# Designing a minibinder against a DUF3467 domain-containing protein

The target is a DUF3467 domain-containing protein from Chloroflexota.

Target sequence: MSKSSQKPPVGGHVQIQLPGTLEPIYANFALITNSPSEIVIDLAQILPRTSQALIKARVIMTPTNAKALYQALEGHLKKYEEKYGEIRLPQNPTLADELFRSLSSSQDPGEE

Starting minibinder: SPNETTYTIKVDKDGKVLGYSDTVKSATAKVYSDKIDGEEWYLVIIDFTDKDGQEYTAVYFTNDPDLTAKIIKQ

Predicted structure:
């Protein structure tokens, strides 16, 4: 029998409890996929020099919730950067772009 | 586990996909590199489709110059 008469909680508050024993995971890898109704984010740790990722957590969200999280994270990181400085990511062209520019500027055919 | 699937995608530093396991139907990659505090770092983004047609995006940030992704999924 379904619970047909329960109404949603009255709005106004969200109470969040963080358990004191919540075990954190470290994640430096994400695998993102979806169905029409769900966004799935698998989080993992790549160990140095192994190039392997074992999934440590799976988060399933509606597309709406995932989009909201994406926008909230962007805003939070902008605040982080205002306080602690720019978060550095690789932004330079690929190694191929650097080789192409080197080859174009003074490359002769015998140096290939 | 009997439901374990492994996706292996070999990517070079230029973002070229050099090969992949038979569980992968297609893959493309983007690789960005930079020296951060004197050490070379790579941001790797791989879009791939498995043999069943499921689409994935993998994102990782590493100082390991071997950029081959090996993903073990249950």
């Amino acid at each position: 029998m379904s619970k047909s008469s329960q109404k949603p909680p009255v709005g106004g508050h969200v109470q969040i409890q963080l358990p004191g024993t919540l075990e954190p995971i470290y994640a430096n890898f994400a695998l993102i996929t979806n169905s029409p109704s769900e966004i799935v984010i698998d989080l993992a740790q790549i160990l140095p020099r192994t190039s392997q990722a074992l999934i440590k957590a799976r988060v399933i969200m509606t597309p709406t919730n995932a989009k909201a999280l994406y926008q909230a994270l962007e805003g939070h990181l902008k605040k982080y950067e205002e306080k602690y400085g720019e978060i550095r990511l690789p932004q330079n062209p690929t190694l191929a772009d650097e080789l192409f520019r080197s080859l174009s500027s003074s490359q002769d055919p015998g140096e290939e | 586990s009997p439901n374990e699937t492994t996706y292996t995608i070999k990517v070079d530093k230029d973002g070229k996909v050099l090969g992949y396991s038979d569980t992968v139907k297609s893959a493309t990659a983007k690789v960005y590199s930079d020296k951060i505090d004197g050490e070379e770092w790579y941001l790797v983004i791989i879009d791939f489709t498995d043999k069943d047609g499921q689409e994935y995006t993998a994102v990782y940030f590493t100082n390991d110059p071997d950029l081959t992704a090996k993903i073990i999924k249950q």

All structures here are computer models, so every effect on binding is a prediction, not a measurement.

## Strands 5 and 6 of the binder

The first step was Y60I, which ranked worse than the starting design. On the binder's fifth strand, Y60 had rested against the target's F29 and I46, and with isoleucine the complex could not be modelled reliably. A short, branched side chain probably could not cover that hydrophobic pair as the ring had.

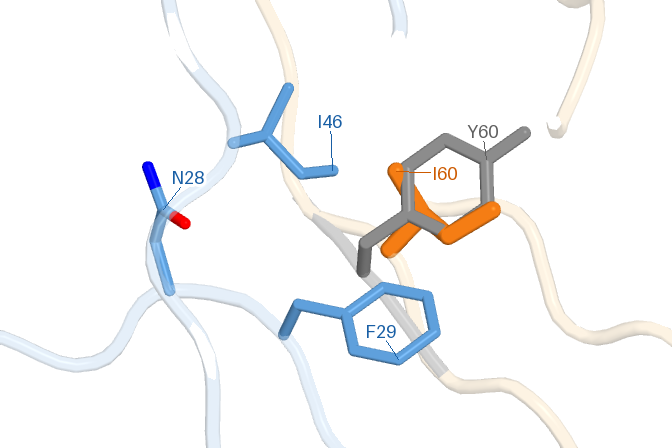
Y60I beside target N28, F29 and I46, with the old side chain gray, the new one orange and target residues blue. Throughout, dashed lines are the polar contacts of just the one model drawn; the text counts only contacts that most of the models share.

Y56M, on the same strand, also ranked worse. The tyrosine had lain across the target's L31 and T33, whereas methionine left the binder without a convincing placement. Methionine is hydrophobic but flexible, and may have been a poor substitute for a flat, rigid ring.

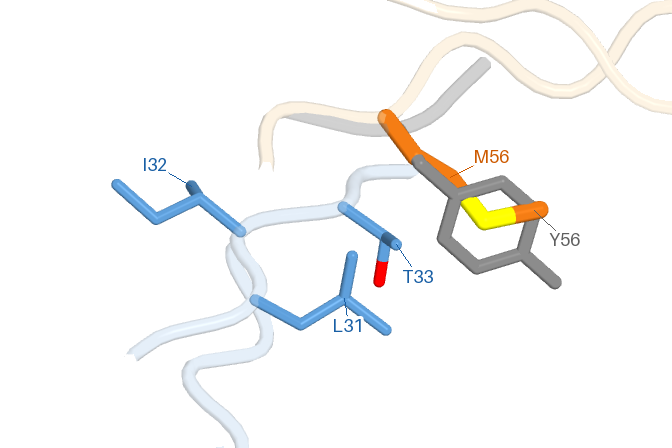
Y56M with target L31, I32 and T33.

With K70I, on strand 6, the ranking hardly moved, and the swap was not kept. The lysine had made backbone hydrogen bonds to the target's S51 and A53 while leaning on Q52. Isoleucine held on to S51 and Q52, though the A53 bond dropped out. The positive charge therefore seemed dispensable.

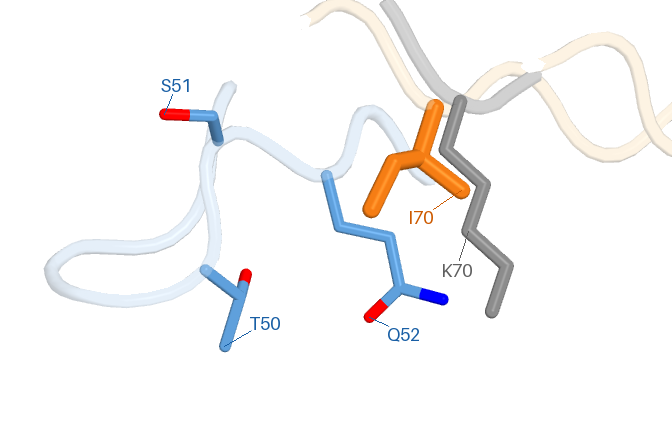
K70I with target T50, S51 and Q52.

Y56F ranked level with the starting design, so tyrosine stayed. Phenylalanine covered the target's L31 and T33 just as tyrosine had. Set beside the methionine result, this suggested that the ring mattered and its hydroxyl added little.

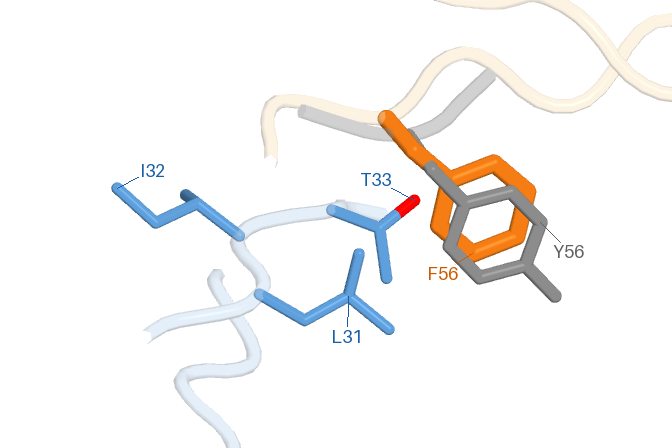
Y56F with target L31, I32 and T33.

The next swap, I72L, left the ranking essentially unchanged and was set aside. Near the end of strand 6, the isoleucine had only grazed the target's A53, L54 and I55. Leucine settled against Q52 and L54, but that closer fit brought no predicted advantage.

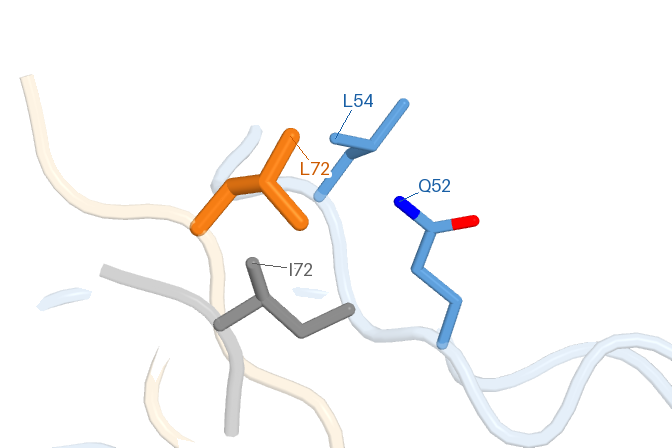
I72L with target Q52 and L54.

## Strand 6 and its approach loop

T68S ranked better and became the best design so far. In the loop leading into strand 6, both threonine and serine merely brushed the target's S51. The difference appeared farther along, where the binder's I72 gained a backbone hydrogen bond to the target's A53 and contact with L54. Removing a methyl group may have eased the loop and let the following strand lie closer to the target.

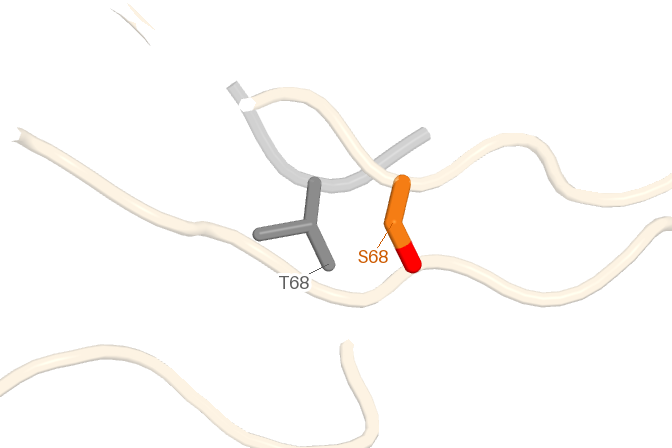
T68S, with no target residue near enough to be drawn.

Made on that new design, I71W ranked worse. The isoleucine on strand 6 had touched both F29 and L31 of the target, but tryptophan kept only F29, and the binder's I72 lost its newly acquired contacts. Binder residues 32 to 34 picked up contacts with the target's N92 and P93, without making up the loss. The indole was probably too bulky to let strand 6 sit properly.

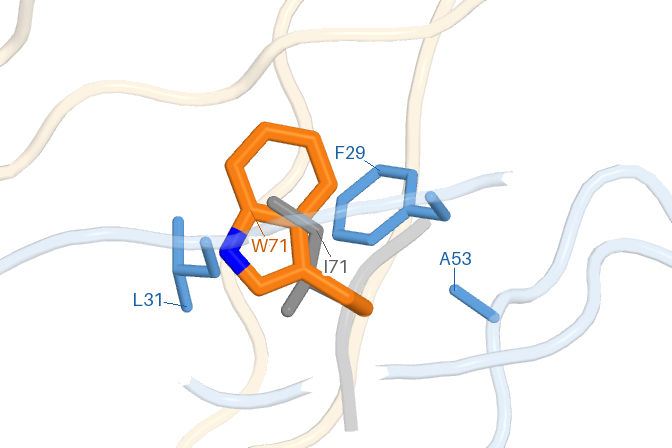
I71W with target F29, L31 and A53.

## Strands 3 and 4 and an outlying loop

K30M, on strand 3, ranked below the best design so far. The lysine had made no persistent contact with the target, yet the methionine variant yielded no trustworthy model of the complex. The contacts did not explain why.

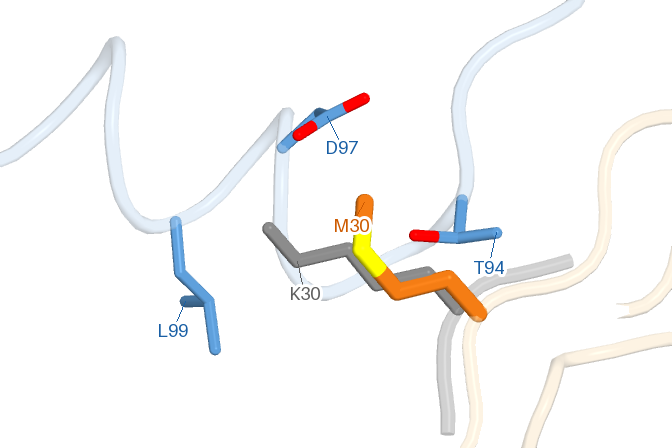
K30M with target T94, D97 and L99.

The ranking also fell with L43Y. From strand 4, the leucine had pressed against P90 in a target loop, alongside the binder's Y32, D34 and F61. With tyrosine, the binding arrangement became uncertain. A longer side chain with a polar tip may have crowded the group gathered around that proline.

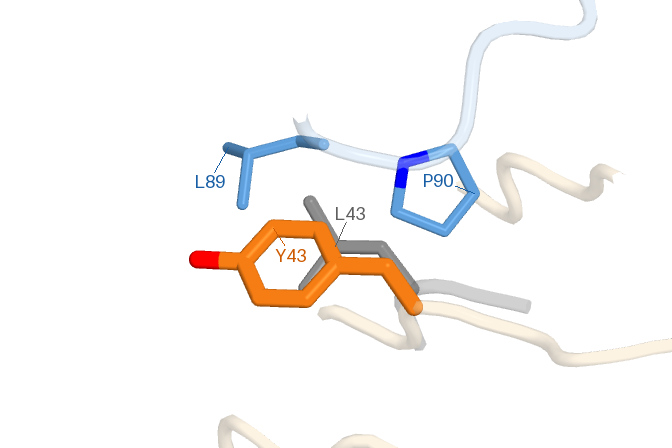
L43Y with target L89 and P90.

V17D ranked worse, although neither residue at this loop position engaged the target steadily. The binder's K70 and I72 lost their backbone bonds to the target's A53, while its Y32 and S33 gained contacts with P93 and N92, respectively. Any effect was presumably indirect, perhaps from a charge disturbing the binder's own packing.

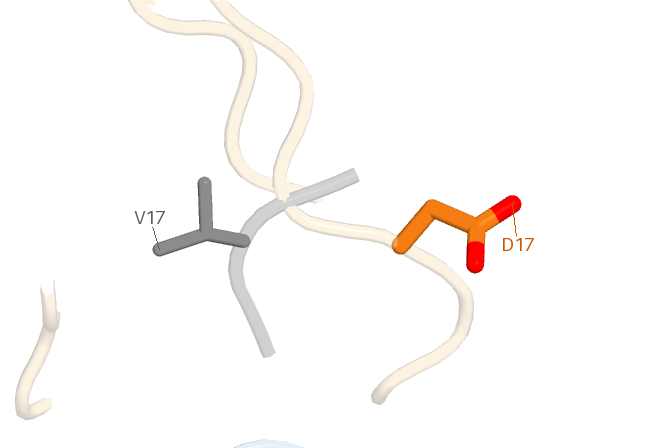
V17D with the old binder laid onto the new pose and no target residue close enough to draw.

Back on strand 3, Y32L came out worse in the ranking. Tyrosine had spanned the target's P90 and Q91, but leucine reached only P90. The binder's S33 gained a bond to the target's N92, while its V59 lost contact with A30 and strand 6 lost its bonds to A53. Aromatic rings stack well on proline, and leucine may have held this loop less effectively.

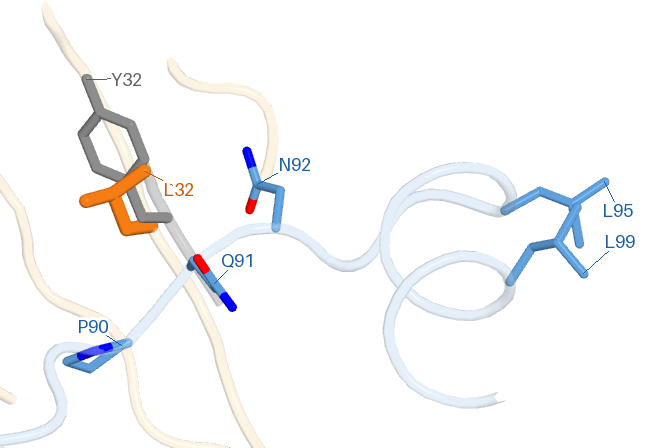
Y32L with target P90, Q91, N92, L95 and L99.

## The binder's C-terminal end

I72F ranked worse than the design carrying T68S alone. The isoleucine had been bonded through its backbone to the target's A53 and nestled against L54. Phenylalanine gave up both and lay against Q52, although the binder's S33 again found the target's N92. Since leucine had been tolerated earlier, the ring seemed too large to suit the strand pairing.

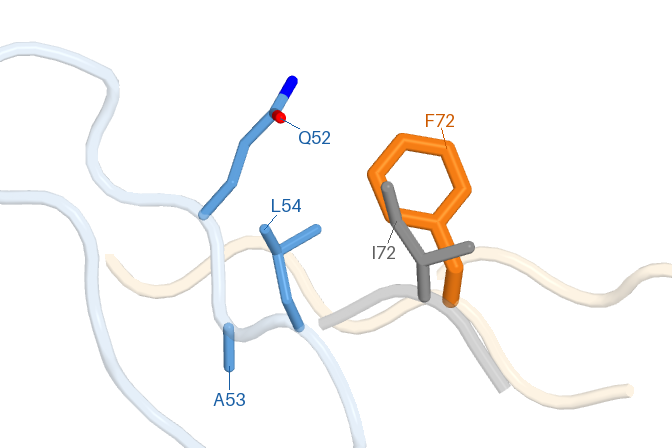
I72F with target Q52, A53 and L54.

One position along, K73F ranked far better and was carried forward with T68S. The lysine, just past strand 6, had only skimmed the target's R58, a like charge. Phenylalanine instead lay on the target's hydrophobic L31 and I55. The binder's I71 now reached I55 too, its I72 made a backbone bond to that residue, and its S68 bonded to the target's S51. The ring appeared to anchor the end of the strand and extend its pairing with the target.

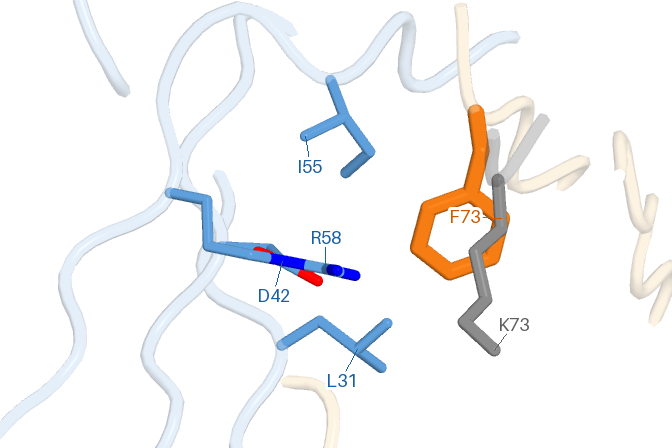
K73F with target L31, D42, I55 and R58.

Replacing that ring through F73N gave a design that ranked far worse, so phenylalanine stayed. Asparagine hydrogen-bonded to the target's R58 but left L31 and I55, and the binder's I71 and I72 also let go of I55. Asparagine is uncharged, so the earlier gain probably came from hydrophobic packing more than from simply removing a charge near R58.

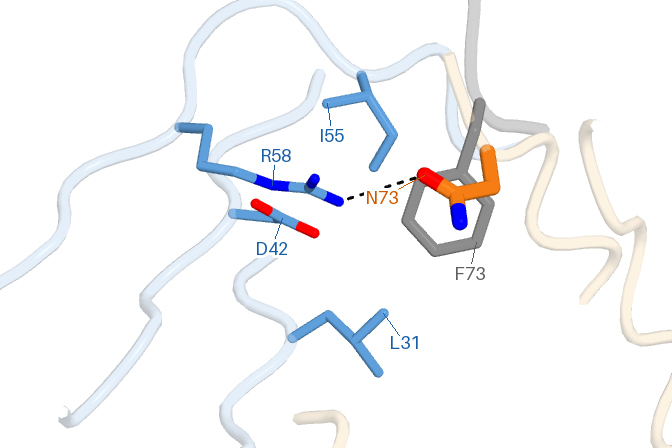
F73N with target L31, D42, I55 and R58.

## Across the binder's sheet

V31F ranked far below the best design so far. On strand 3, valine had barely met the target's N92 and T94. Phenylalanine lay against T94 and formed a backbone bond with it, and the binder's D37 gained a salt bridge to the target's R88. However, the binder's S68 lost its bond to S51, and its I71 lost I55. The new contacts may have come at the expense of the fit along strand 6.

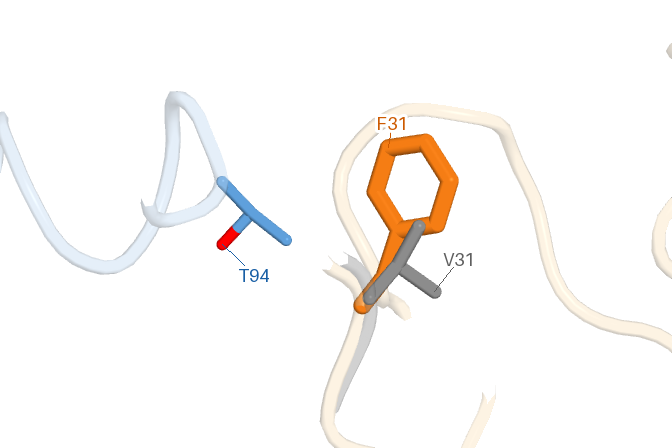
V31F with target T94.

F48L, on strand 4, likewise ranked far worse. The ring had reached the target's L31, whereas leucine made no lasting target contact. The binder's S68 came away from the target's S51, and its I71 and I72 from I55. Leucine was probably too short to complete the hydrophobic cluster around the target's L31.

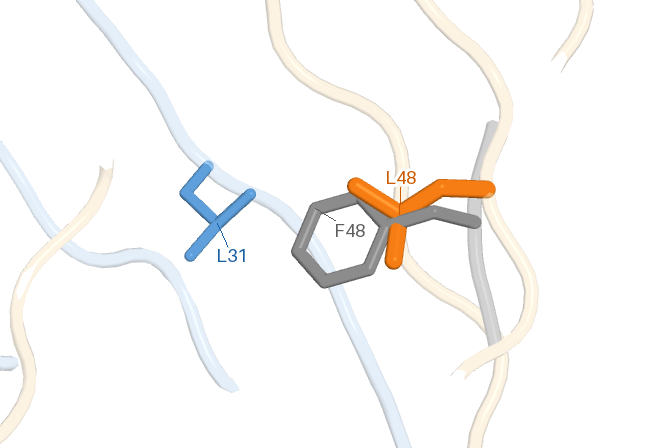
F48L with target L31.

K70F brought a large drop in rank. Lysine's backbone bonds to the target's S51 and A53 and its contact with Q52 all disappeared, and the ring lay on F29 instead. The binder's S68, I71 and I72 lost contacts as well. Isoleucine had been tolerated here in the starting design, so the likely trouble was a large ring drawing the strand out of alignment.

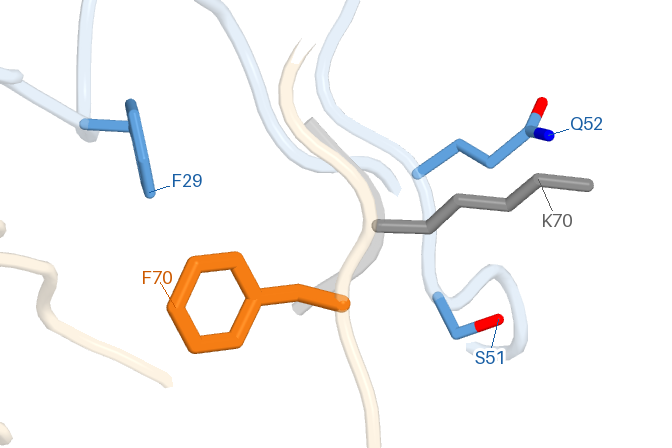
K70F with target F29, S51 and Q52.

With Y32I the design ranked far worse. Isoleucine still met the target's P90 and Q91, and the only contact lost was the bond from the binder's S68 to the target's S51. That hardly explained the size of the drop, but together with the leucine result it suggested that an aliphatic side chain could not stand in for this tyrosine.

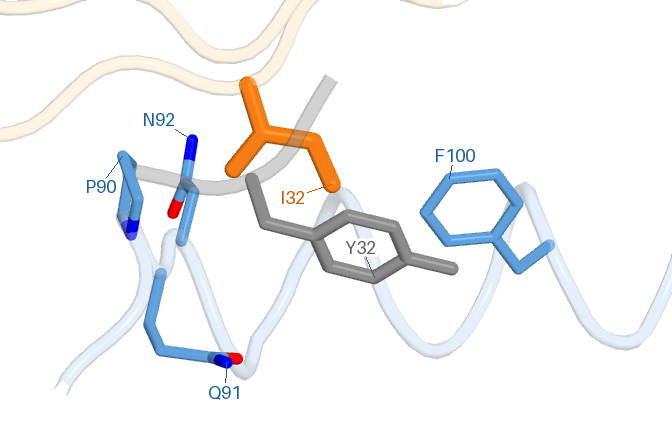
Y32I with target P90, Q91, N92 and F100.

A69V ranked better and was kept. At the start of strand 6, alanine had lightly touched the target's F29 and S51. Valine extended those glancing contacts to I46 and A53, while the binder's K70 lost its contact with the target's Q52. Valine favors strand conformations and may have filled a little space, though such light contacts left the explanation tentative.

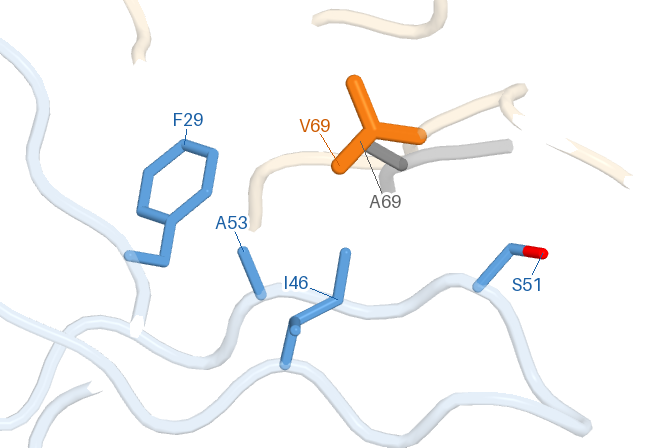
A69V with target F29, I46, S51 and A53.

## What the target wants from a binder

The best design overall combined T68S, A69V and K73F. It ranked far better than the start, and its interface was predicted with confidence.

Final minibinder: SPNETTYTIKVDKDGKVLGYSDTVKSATAKVYSDKIDGEEWYLVIIDFTDKDGQEYTAVYFTNDPDLSVKIIFQ

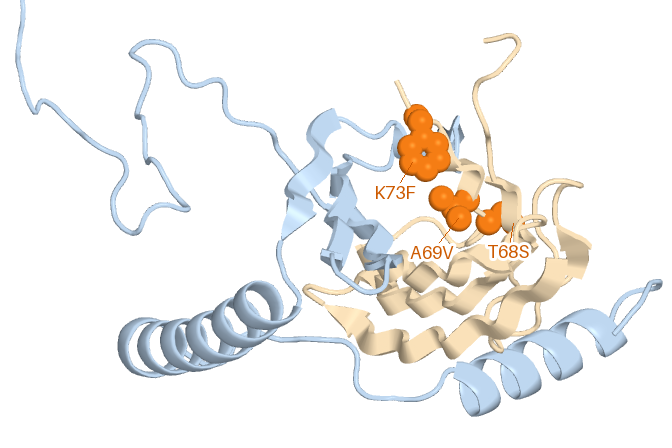
The whole final complex, with the target pale blue, the binder pale orange and side chains that differ from the start as orange spheres.

The predictions favor a binder that pairs backbone to backbone with the target's strands. In the final model, binder T57 and V59 paired with target I32 and A30, while binder K70 and I72 paired with target S51, A53 and I55. Binder Q54 and E55 added hydrogen bonds around target T33.

They also favor covering the target's hydrophobic F29, L31, I46 and I55. That meant aromatic rings at binder positions 48, 56, 60 and 73, with either tyrosine or phenylalanine at 56, and isoleucine at 71. Phenylalanine at 73 gave the largest predicted gain. Small residues suited the entry to strand 6, with serine at 68 and valine at 69. Around the target's P90, the models preferred tyrosine at binder position 32 and leucine at 43, with D34 and F61 completing the contact.

The predictions argue against large rings at binder positions 31, 43, 70, 71 and 72, against the non-aromatic replacements tried at 32, 48, 56 and 60, and against lysine or asparagine at 73. Binder V17 and K30 were best left alone despite making no steady target contact. New contacts along the target's R88 to T94 stretch did not pay off when strand 6 loosened at the same time.